An antibody approaching the archaeal Ribonuclease P protein component 4 meets a chemically mixed surface. Long, positively charged side chains lie among aliphatic ones, while loops and strand edges expose backbone groups, so a binder must reconcile charge, shape and hydrogen bonding within a small area. All structures and binding effects described here come from computation, and none has been measured in a laboratory.

The target sequence is: MVRRATIRRIARERMEILFEKAIKIHEREPELAMRYVQIARRIGMKTRVRIPRKYRRLVCRGCKQFVHPGCTLRVRVKPGGQPHITYTCLRCGHITRIPIKKTD

The starting antibody variable domains are: VH: EVQLLESGPELVRLGASVKVSCKASGYPFFGRFMYWVKQSHGKSLEWIGYIVRRNEDTSYNQKFKGKATLTVDKSSSTAFMHLNSLTSEDSAVYYCAREGYNQKKNEEMLYWGQGTSVTVSS VL: DIVMTQAAPSVPVTPGESVSISCRSSKSLDFENFPGNVYWFLQRPGQSPQLLIYRYHKRASGVPDRFSGSGSGTAFTLRISKVEAEDVGVYYCMQGFFDPETFGGGTKLDVK

Backbone model:
Amino acid sequence: MVRRATIRRIARERMEILFEKAIKIHEREPELAMRYVQIARRIGMKTRVRIPRKYRRLVCRGCKQFVHPGCTLRVRVKPGGQPHITYTCLRCGHITRIPIKKTD
Amino acid sequence: EVQLLESGPELVRLGASVKVSCKASGYPFFGRFMYWVKQSHGKSLEWIGYIVRRNEDTSYNQKFKGKATLTVDKSSSTAFMHLNSLTSEDSAVYYCAREGYNQKKNEEMLYWGQGTSVTVSS
Amino acid sequence: DIVMTQAAPSVPVTPGESVSISCRSSKSLDFENFPGNVYWFLQRPGQSPQLLIYRYHKRASGVPDRFSGSGSGTAFTLRISKVEAEDVGVYYCMQGFFDPETFGGGTKLDVK
């Protein structure tokens, strides 16, 4: 029978495929891209697999919908004493602030 | 259809304060930025800052910190900009502007008020 | 602050001709392989600004096909093909990536 680790590996692979498809098509077919990401979220919830780190910004924490920096996620850099990046969901207005650290 | 109606022209004295209003109509004002922009006579535009209606978060251009204060009244769908300690350099036209987004067409929109002229007399 | 430079303060044009308006930023506006967040506005005499282009190349709703935007990094261009008399006004670029947002100095389009 299929082991739990195998189920989670397959789930992660399918989630990555769905996210990559959504990234490719979101400008041309925004509703289909949103559907792919919702399917990926359901797979993760059923199998208890977290969304891979590289795709976490593509799901709004507020409305749980697919967002993309080139379209539905506005990105701003706030310089100064406490520099940070602001991500704003254009669907629901949810704002996420991430500190910027100088590593160069 | 979204419309932004700003308050009328203001003639004010040096050192006084003024409050410009911007009333939104047409669509609910949710989770979206209301921008404020200054245009001095014969010059380009300057971004003052924004306020988010949902949580009233503000962000100010450093040049305008202490000069401008942005607020909203959700019950009247009106945004306000308060300018204090007026000088001749504050004489300008002030615009409010609001973002919109059409999810089906994947299109951004930007709506502008008609502008409020503020003249600071010596 | 990011300086947006429009080197030409005025450009004369005859209706039916094409024109390009340039805008340069003091810093690259690209982010993680995504194009810069550059806007183009038209301000007709006595009117509020009107959004023409967002995300450097996308036309706002209702903007005619004769308007197009292009660019990357620090250099951005608004092109107007077959200029019409109603296109008279001042054109501003603006960057929306670095806080605070900043505008170019404007380029007046002189339509005969």

Numbering runs sequentially along each chain. Antibody residues are labelled heavy or light, and the rest belong to the target. Each variant is compared with the working design, the best one so far.

The first variant changes heavy phenylalanine 33 to tryptophan, heavy glutamate 99 to glutamine and light arginine 55 to lysine. The original residues, respectively, rest on Thr88, form a salt bridge with Arg74 and hydrogen-bond to the backbone of Pro69 and Cys71. Predicted affinity is about the same, and the starting design stays. The tryptophan covers more surface, the glutamine loses the salt bridge, and the lysine bonds to the backbone of Gly70 and Cys71. Gains and losses may cancel.

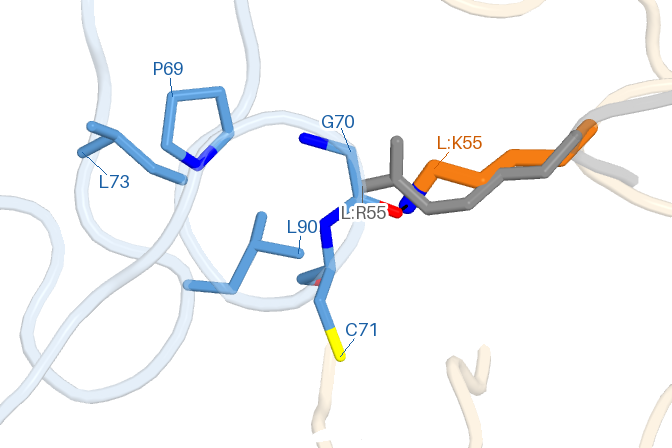
Light arginine 55 to lysine near Pro69, Gly70 and Cys71, with the old side chain gray, the new one orange and target residues blue. Here and below, any dashes link polar atoms that lie close in one sampled model; the text goes by what most predictions agree on, which may be fewer bonds.

The next variant combines heavy arginine 32 to tyrosine, heavy arginine 53 to proline and light phenylalanine 98 to glutamate. Heavy Arg32 bonds to the Leu90 backbone, heavy Arg53 has no stable contact, and light Phe98 lies against Val77. Predicted affinity is far lower. No reliable binding arrangement emerges; a lost hydrogen bond or a proline-distorted loop could be responsible, but the substitutions cannot be separated.

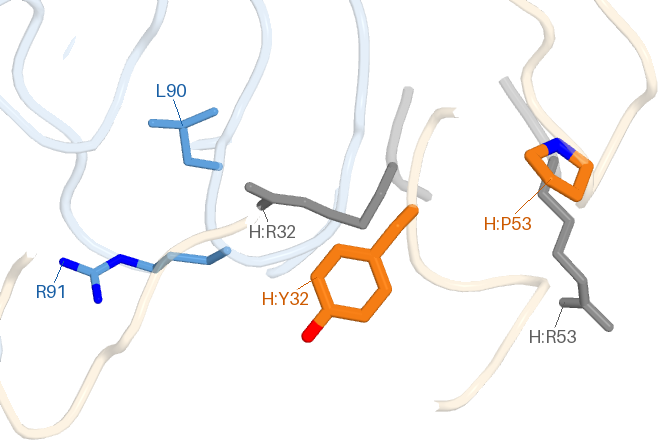
Heavy arginine 32 to tyrosine and arginine 53 to proline, overlaid on the earlier pose near Leu90 and Arg91.

Heavy asparagine 106, which touches Cys71, becomes glutamate. This gives a lower predicted affinity. The glutamate contacts Pro30 instead and finds no salt bridge, so it probably gives up useful packing for an unpaired charge.

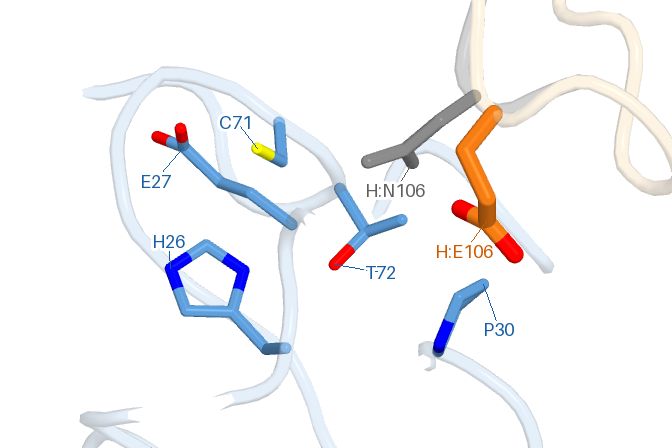
Heavy asparagine 106 to glutamate, with Glu27, Pro30, Cys71 and Thr72.

Heavy phenylalanine 33 to aspartate replaces the ring resting on Thr88. Predicted affinity is higher, and this becomes the working design. The aspartate forms salt bridges with Arg74 and Arg76, neighbors on one face of a strand, while heavy Arg32 gains backbone hydrogen bonds and heavy Tyr50 settles against Arg76. Complementing charge here appears to be worth more than aromatic bulk.

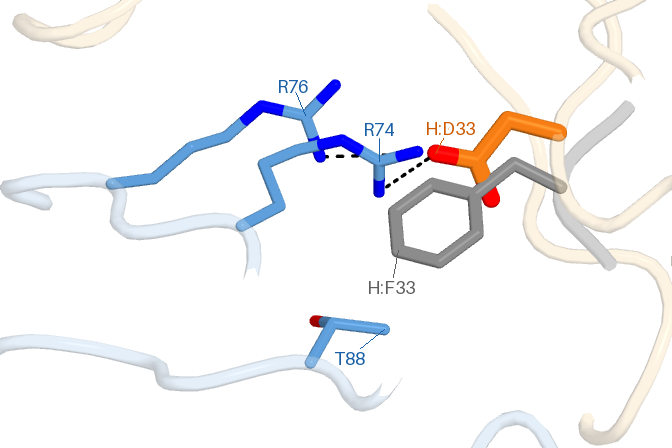
Heavy phenylalanine 33 to aspartate, with Arg74, Arg76 and Thr88.

Heavy tyrosine 50 to threonine is then paired with light arginine 55 to isoleucine. The tyrosine lies on Arg76 and hydrogen-bonds to Lys78; the arginine bonds to the backbone of Pro69, Gly70 and Cys71. The pair has far lower predicted affinity and no dependable pose. Both substitutions shorten a contacting side chain, so either could be the cause.

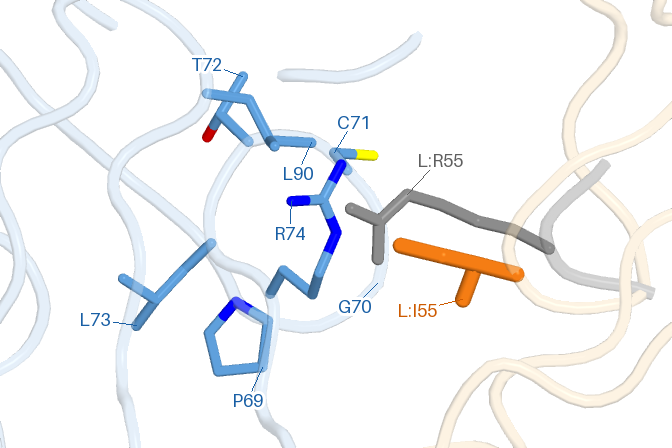
Light arginine 55 to isoleucine beside the target segment from Pro69 to Arg74.

Light arginine 55 to isoleucine is also tested alone, replacing the same partner of the Pro69 to Cys71 backbone. Again predicted affinity is far lower, with no settled pose, so this substitution is enough to cause the loss. Backbone carbonyls need hydrogen-bond donors, which arginine and lysine supply and an isoleucine side chain cannot; that probably explains the difference.

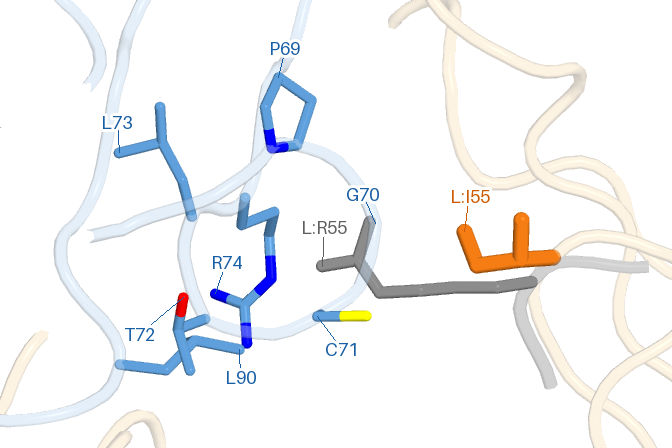
Light arginine 55 to isoleucine, with Pro69, Gly70, Cys71 and Leu90.

Another variant changes heavy phenylalanine 30 to tryptophan, heavy glutamate 108 to isoleucine and light asparagine 37 to methionine. The phenylalanine contacts Arg91 and Cys92, the glutamate contacts Leu90, and the asparagine has no regular partner. Predicted affinity is essentially unchanged, and the variant is set aside. The methionine reaches Pro69, Gly70 and Val75, and the isoleucine meets Cys71. However, the tryptophan only grazes Arg91 and heavy Arg32 loses backbone bonds, perhaps offsetting the new packing.

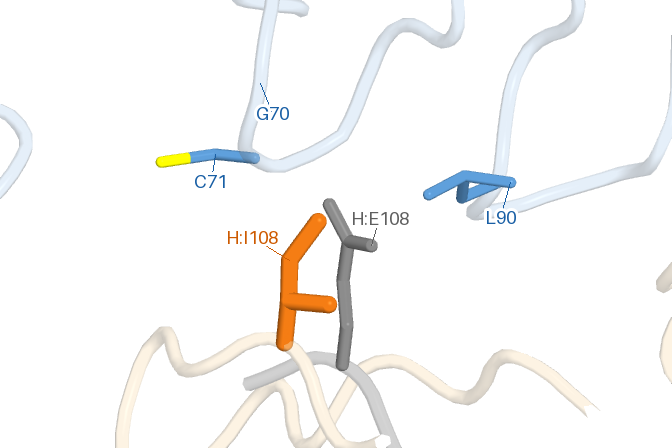
Heavy glutamate 108 to isoleucine, with Gly70, Cys71 and Leu90.

Heavy serine 59 to asparagine comes with light phenylalanine 31 to proline and light phenylalanine 98 to threonine. The serine brushes Lys78, light Phe31 nestles against Val75, Ile85 and Tyr87, and light Phe98 covers Val77. The result is far lower predicted affinity, and the complex cannot be placed with confidence. Stripping aromatic rings from this hydrophobic patch is a plausible cause, as is a proline reshaping the loop.

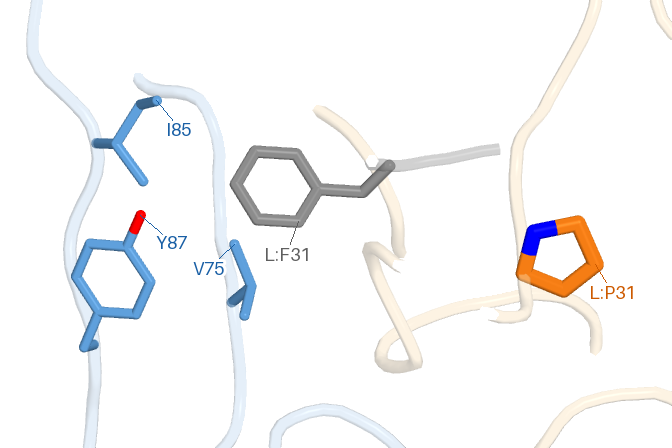
Light phenylalanine 31 to proline, overlaid on the earlier pose with Val75, Ile85 and Tyr87.

Next come heavy serine 59 to arginine and heavy lysine 104 to serine. The old residues make only glancing contact, the first with Lys78 and the second with Pro30 and Glu31. Predicted affinity ends up far lower. The new serine remains peripheral, but the arginine puts positive charge beside Lys78, and heavy Arg32 loses backbone bonds. Repulsion is a likely contributor, although it is not tested alone.

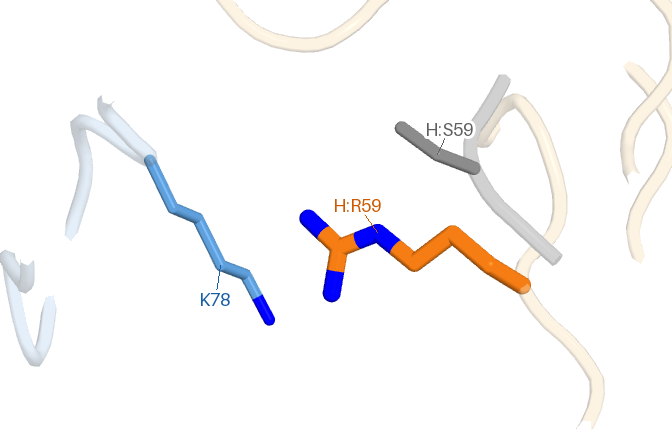
Heavy serine 59 to arginine beside Lys78.

Light arginine 55 to leucine is combined with light histidine 57 to asparagine. The arginine binds the Pro69 to Cys71 backbone, while the histidine scarcely reaches Glu27. For this variant predicted affinity is far lower, and no credible pose is found. Leucine, like isoleucine, lacks a side-chain donor, which makes it the likelier cause.

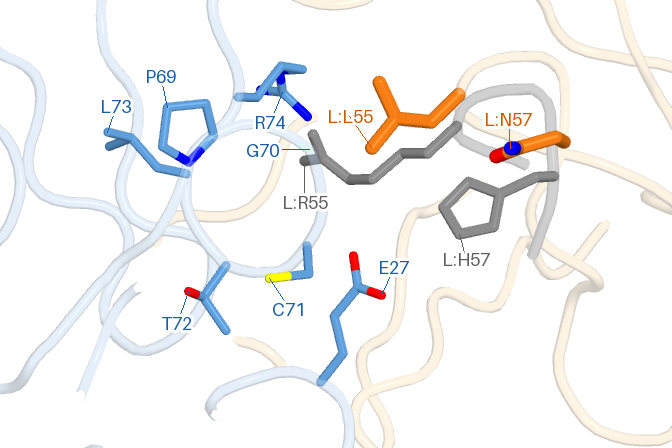
Light arginine 55 to leucine and histidine 57 to asparagine, with Glu27 and Pro69 to Arg74.

The following variant changes heavy tyrosine 50 to phenylalanine, heavy tyrosine 101 to phenylalanine and light phenylalanine 97 to leucine. Heavy Tyr50 contacts Arg76 and Lys78, and heavy Tyr101 contacts Thr72, Leu90 and Arg91. Light Phe97 lies on Val75 and Val77, pairing its backbone with that of Val77. Together they give higher predicted affinity and are carried forward. The new rings still cover Arg76, Thr72 and Leu90, though the Lys78 hydrogen bond and Arg91 contact are gone. The leucine keeps its predecessor's contacts, and light Arg55 gains a bond to the Leu73 backbone. The fit may be closer, but the contacts do not clearly explain the gain.

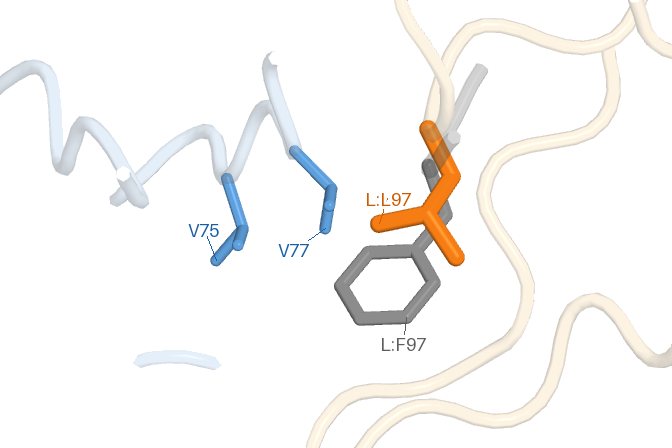
Light phenylalanine 97 to leucine, with Val75 and Val77.

Light lysine 58 to asparagine accompanies light leucine 97 to valine. The lysine hydrogen-bonds to the Gly70 backbone, and the leucine sits on Val75 and Val77. Predicted affinity proves far lower. The asparagine loses touch with the target, the valine keeps only the backbone pairing, and light Arg55 trades its bonds to Pro69 and Leu73 for Gly70. Both replacements may simply be too short.

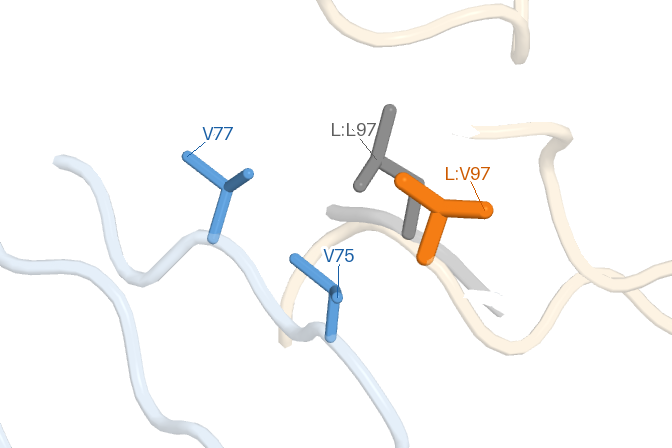
Light leucine 97 to valine, with Val75 and Val77.

Light asparagine 37 to serine is tried with light phenylalanine 98 to glutamine. The asparagine now skims Val75, and the phenylalanine rests on Val77. Here predicted affinity is higher, and both substitutions join the working design. The serine remains marginal and the glutamine moves to Pro79. Light Asn33 gains contact with Pro69 and light Phe34 with Leu73 and Arg74, although light Leu97 leaves Val75 and heavy Arg32 releases Leu90. The benefit may come indirectly, from reseating the first light-chain binding loop.

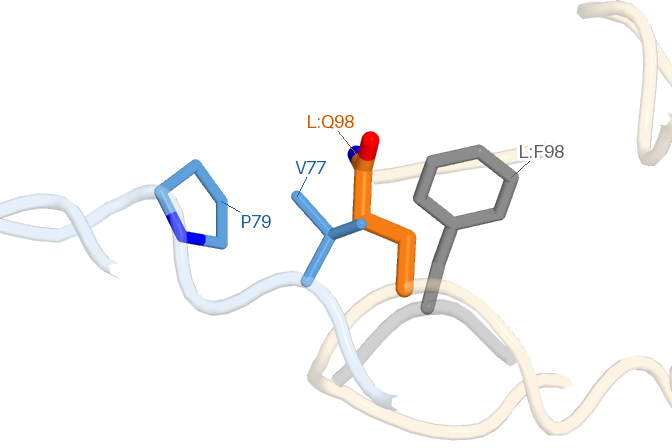
Light phenylalanine 98 to glutamine, with Val77 and Pro79.

Light proline 35, which lies against Gly70, is changed to tyrosine. The predicted affinity is far lower. The tyrosine finds no lasting contact, light Asn33 leaves Pro69, and light Phe34 leaves Leu73. Proline's constrained backbone probably holds these neighbors in position.

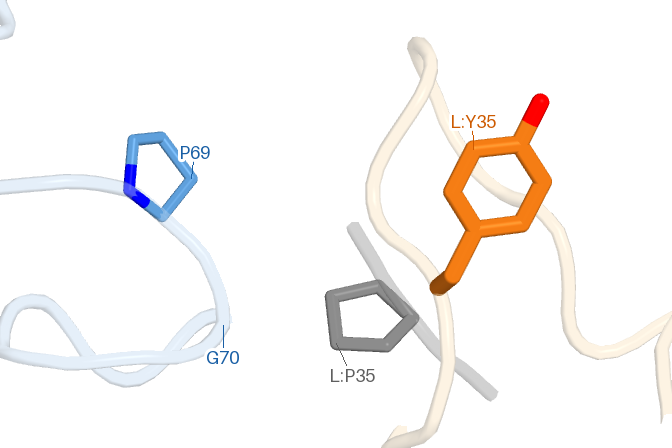
Light proline 35 to tyrosine, with Pro69 and Gly70.

Light aspartate 99 to glutamate lengthens a residue that touches Lys78 and pairs its backbone with Val77. Predicted affinity holds steady, and the working design is retained. Both contacts persist, and heavy Asp57 gains a salt bridge with Arg97. Main-chain pairing is plausibly indifferent to an extra methylene.

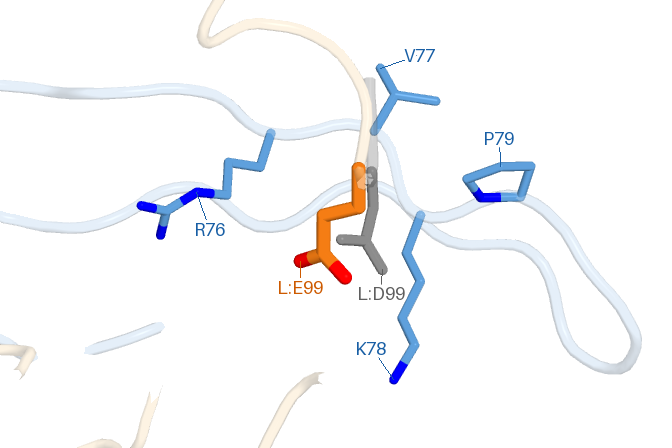
Light aspartate 99 to glutamate, with Arg76, Val77, Lys78 and Pro79.

The best design overall carries heavy Asp33, Phe50 and Phe101 with light Ser37, Leu97 and Gln98. Its predicted affinity is far higher than that of the start, with moderate confidence in the modelled interface.

Its sequence is: VH: EVQLLESGPELVRLGASVKVSCKASGYPFFGRDMYWVKQSHGKSLEWIGFIVRRNEDTSYNQKFKGKATLTVDKSSSTAFMHLNSLTSEDSAVYYCAREGFNQKKNEEMLYWGQGTSVTVSS VL: DIVMTQAAPSVPVTPGESVSISCRSSKSLDFENFPGSVYWFLQRPGQSPQLLIYRYHKRASGVPDRFSGSGSGTAFTLRISKVEAEDVGVYYCMQGLQDPETFGGGTKLDVK

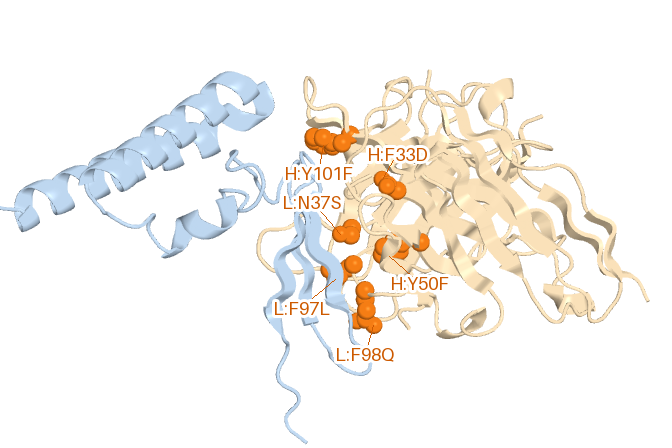
The final complex, with the target pale blue, the antibody pale orange and side chains that differ from the start as orange spheres.

The predictions favor a binder that offers long, positively charged donors to the backbone from Pro69 to Leu73, above all at light 55, supported by light Lys58. They favor acidic partners for Arg74 and Arg76. Aspartate at heavy 33 helps when introduced, although in the final model the salt bridges to these arginines come from heavy Glu99 and light Glu101, and heavy Arg32 sits close to their like charge.

Hydrophobic side chains appear to suit the rest: light Phe31 and Phe34 around Val75, Ile85 and Tyr87, heavy Phe101 over Thr72 and Leu90, and leucine at light 97, whose backbone joins that of light 99 in pairing with Val77. Light 98 need not be aromatic. The predictions argue against aliphatic residues at light 55, glutamate at heavy 106 and tyrosine in place of light Pro35. Less certainly, they disfavor positive charge beside Lys78, new prolines in the binding loops, and shortening light 58 and 97 together.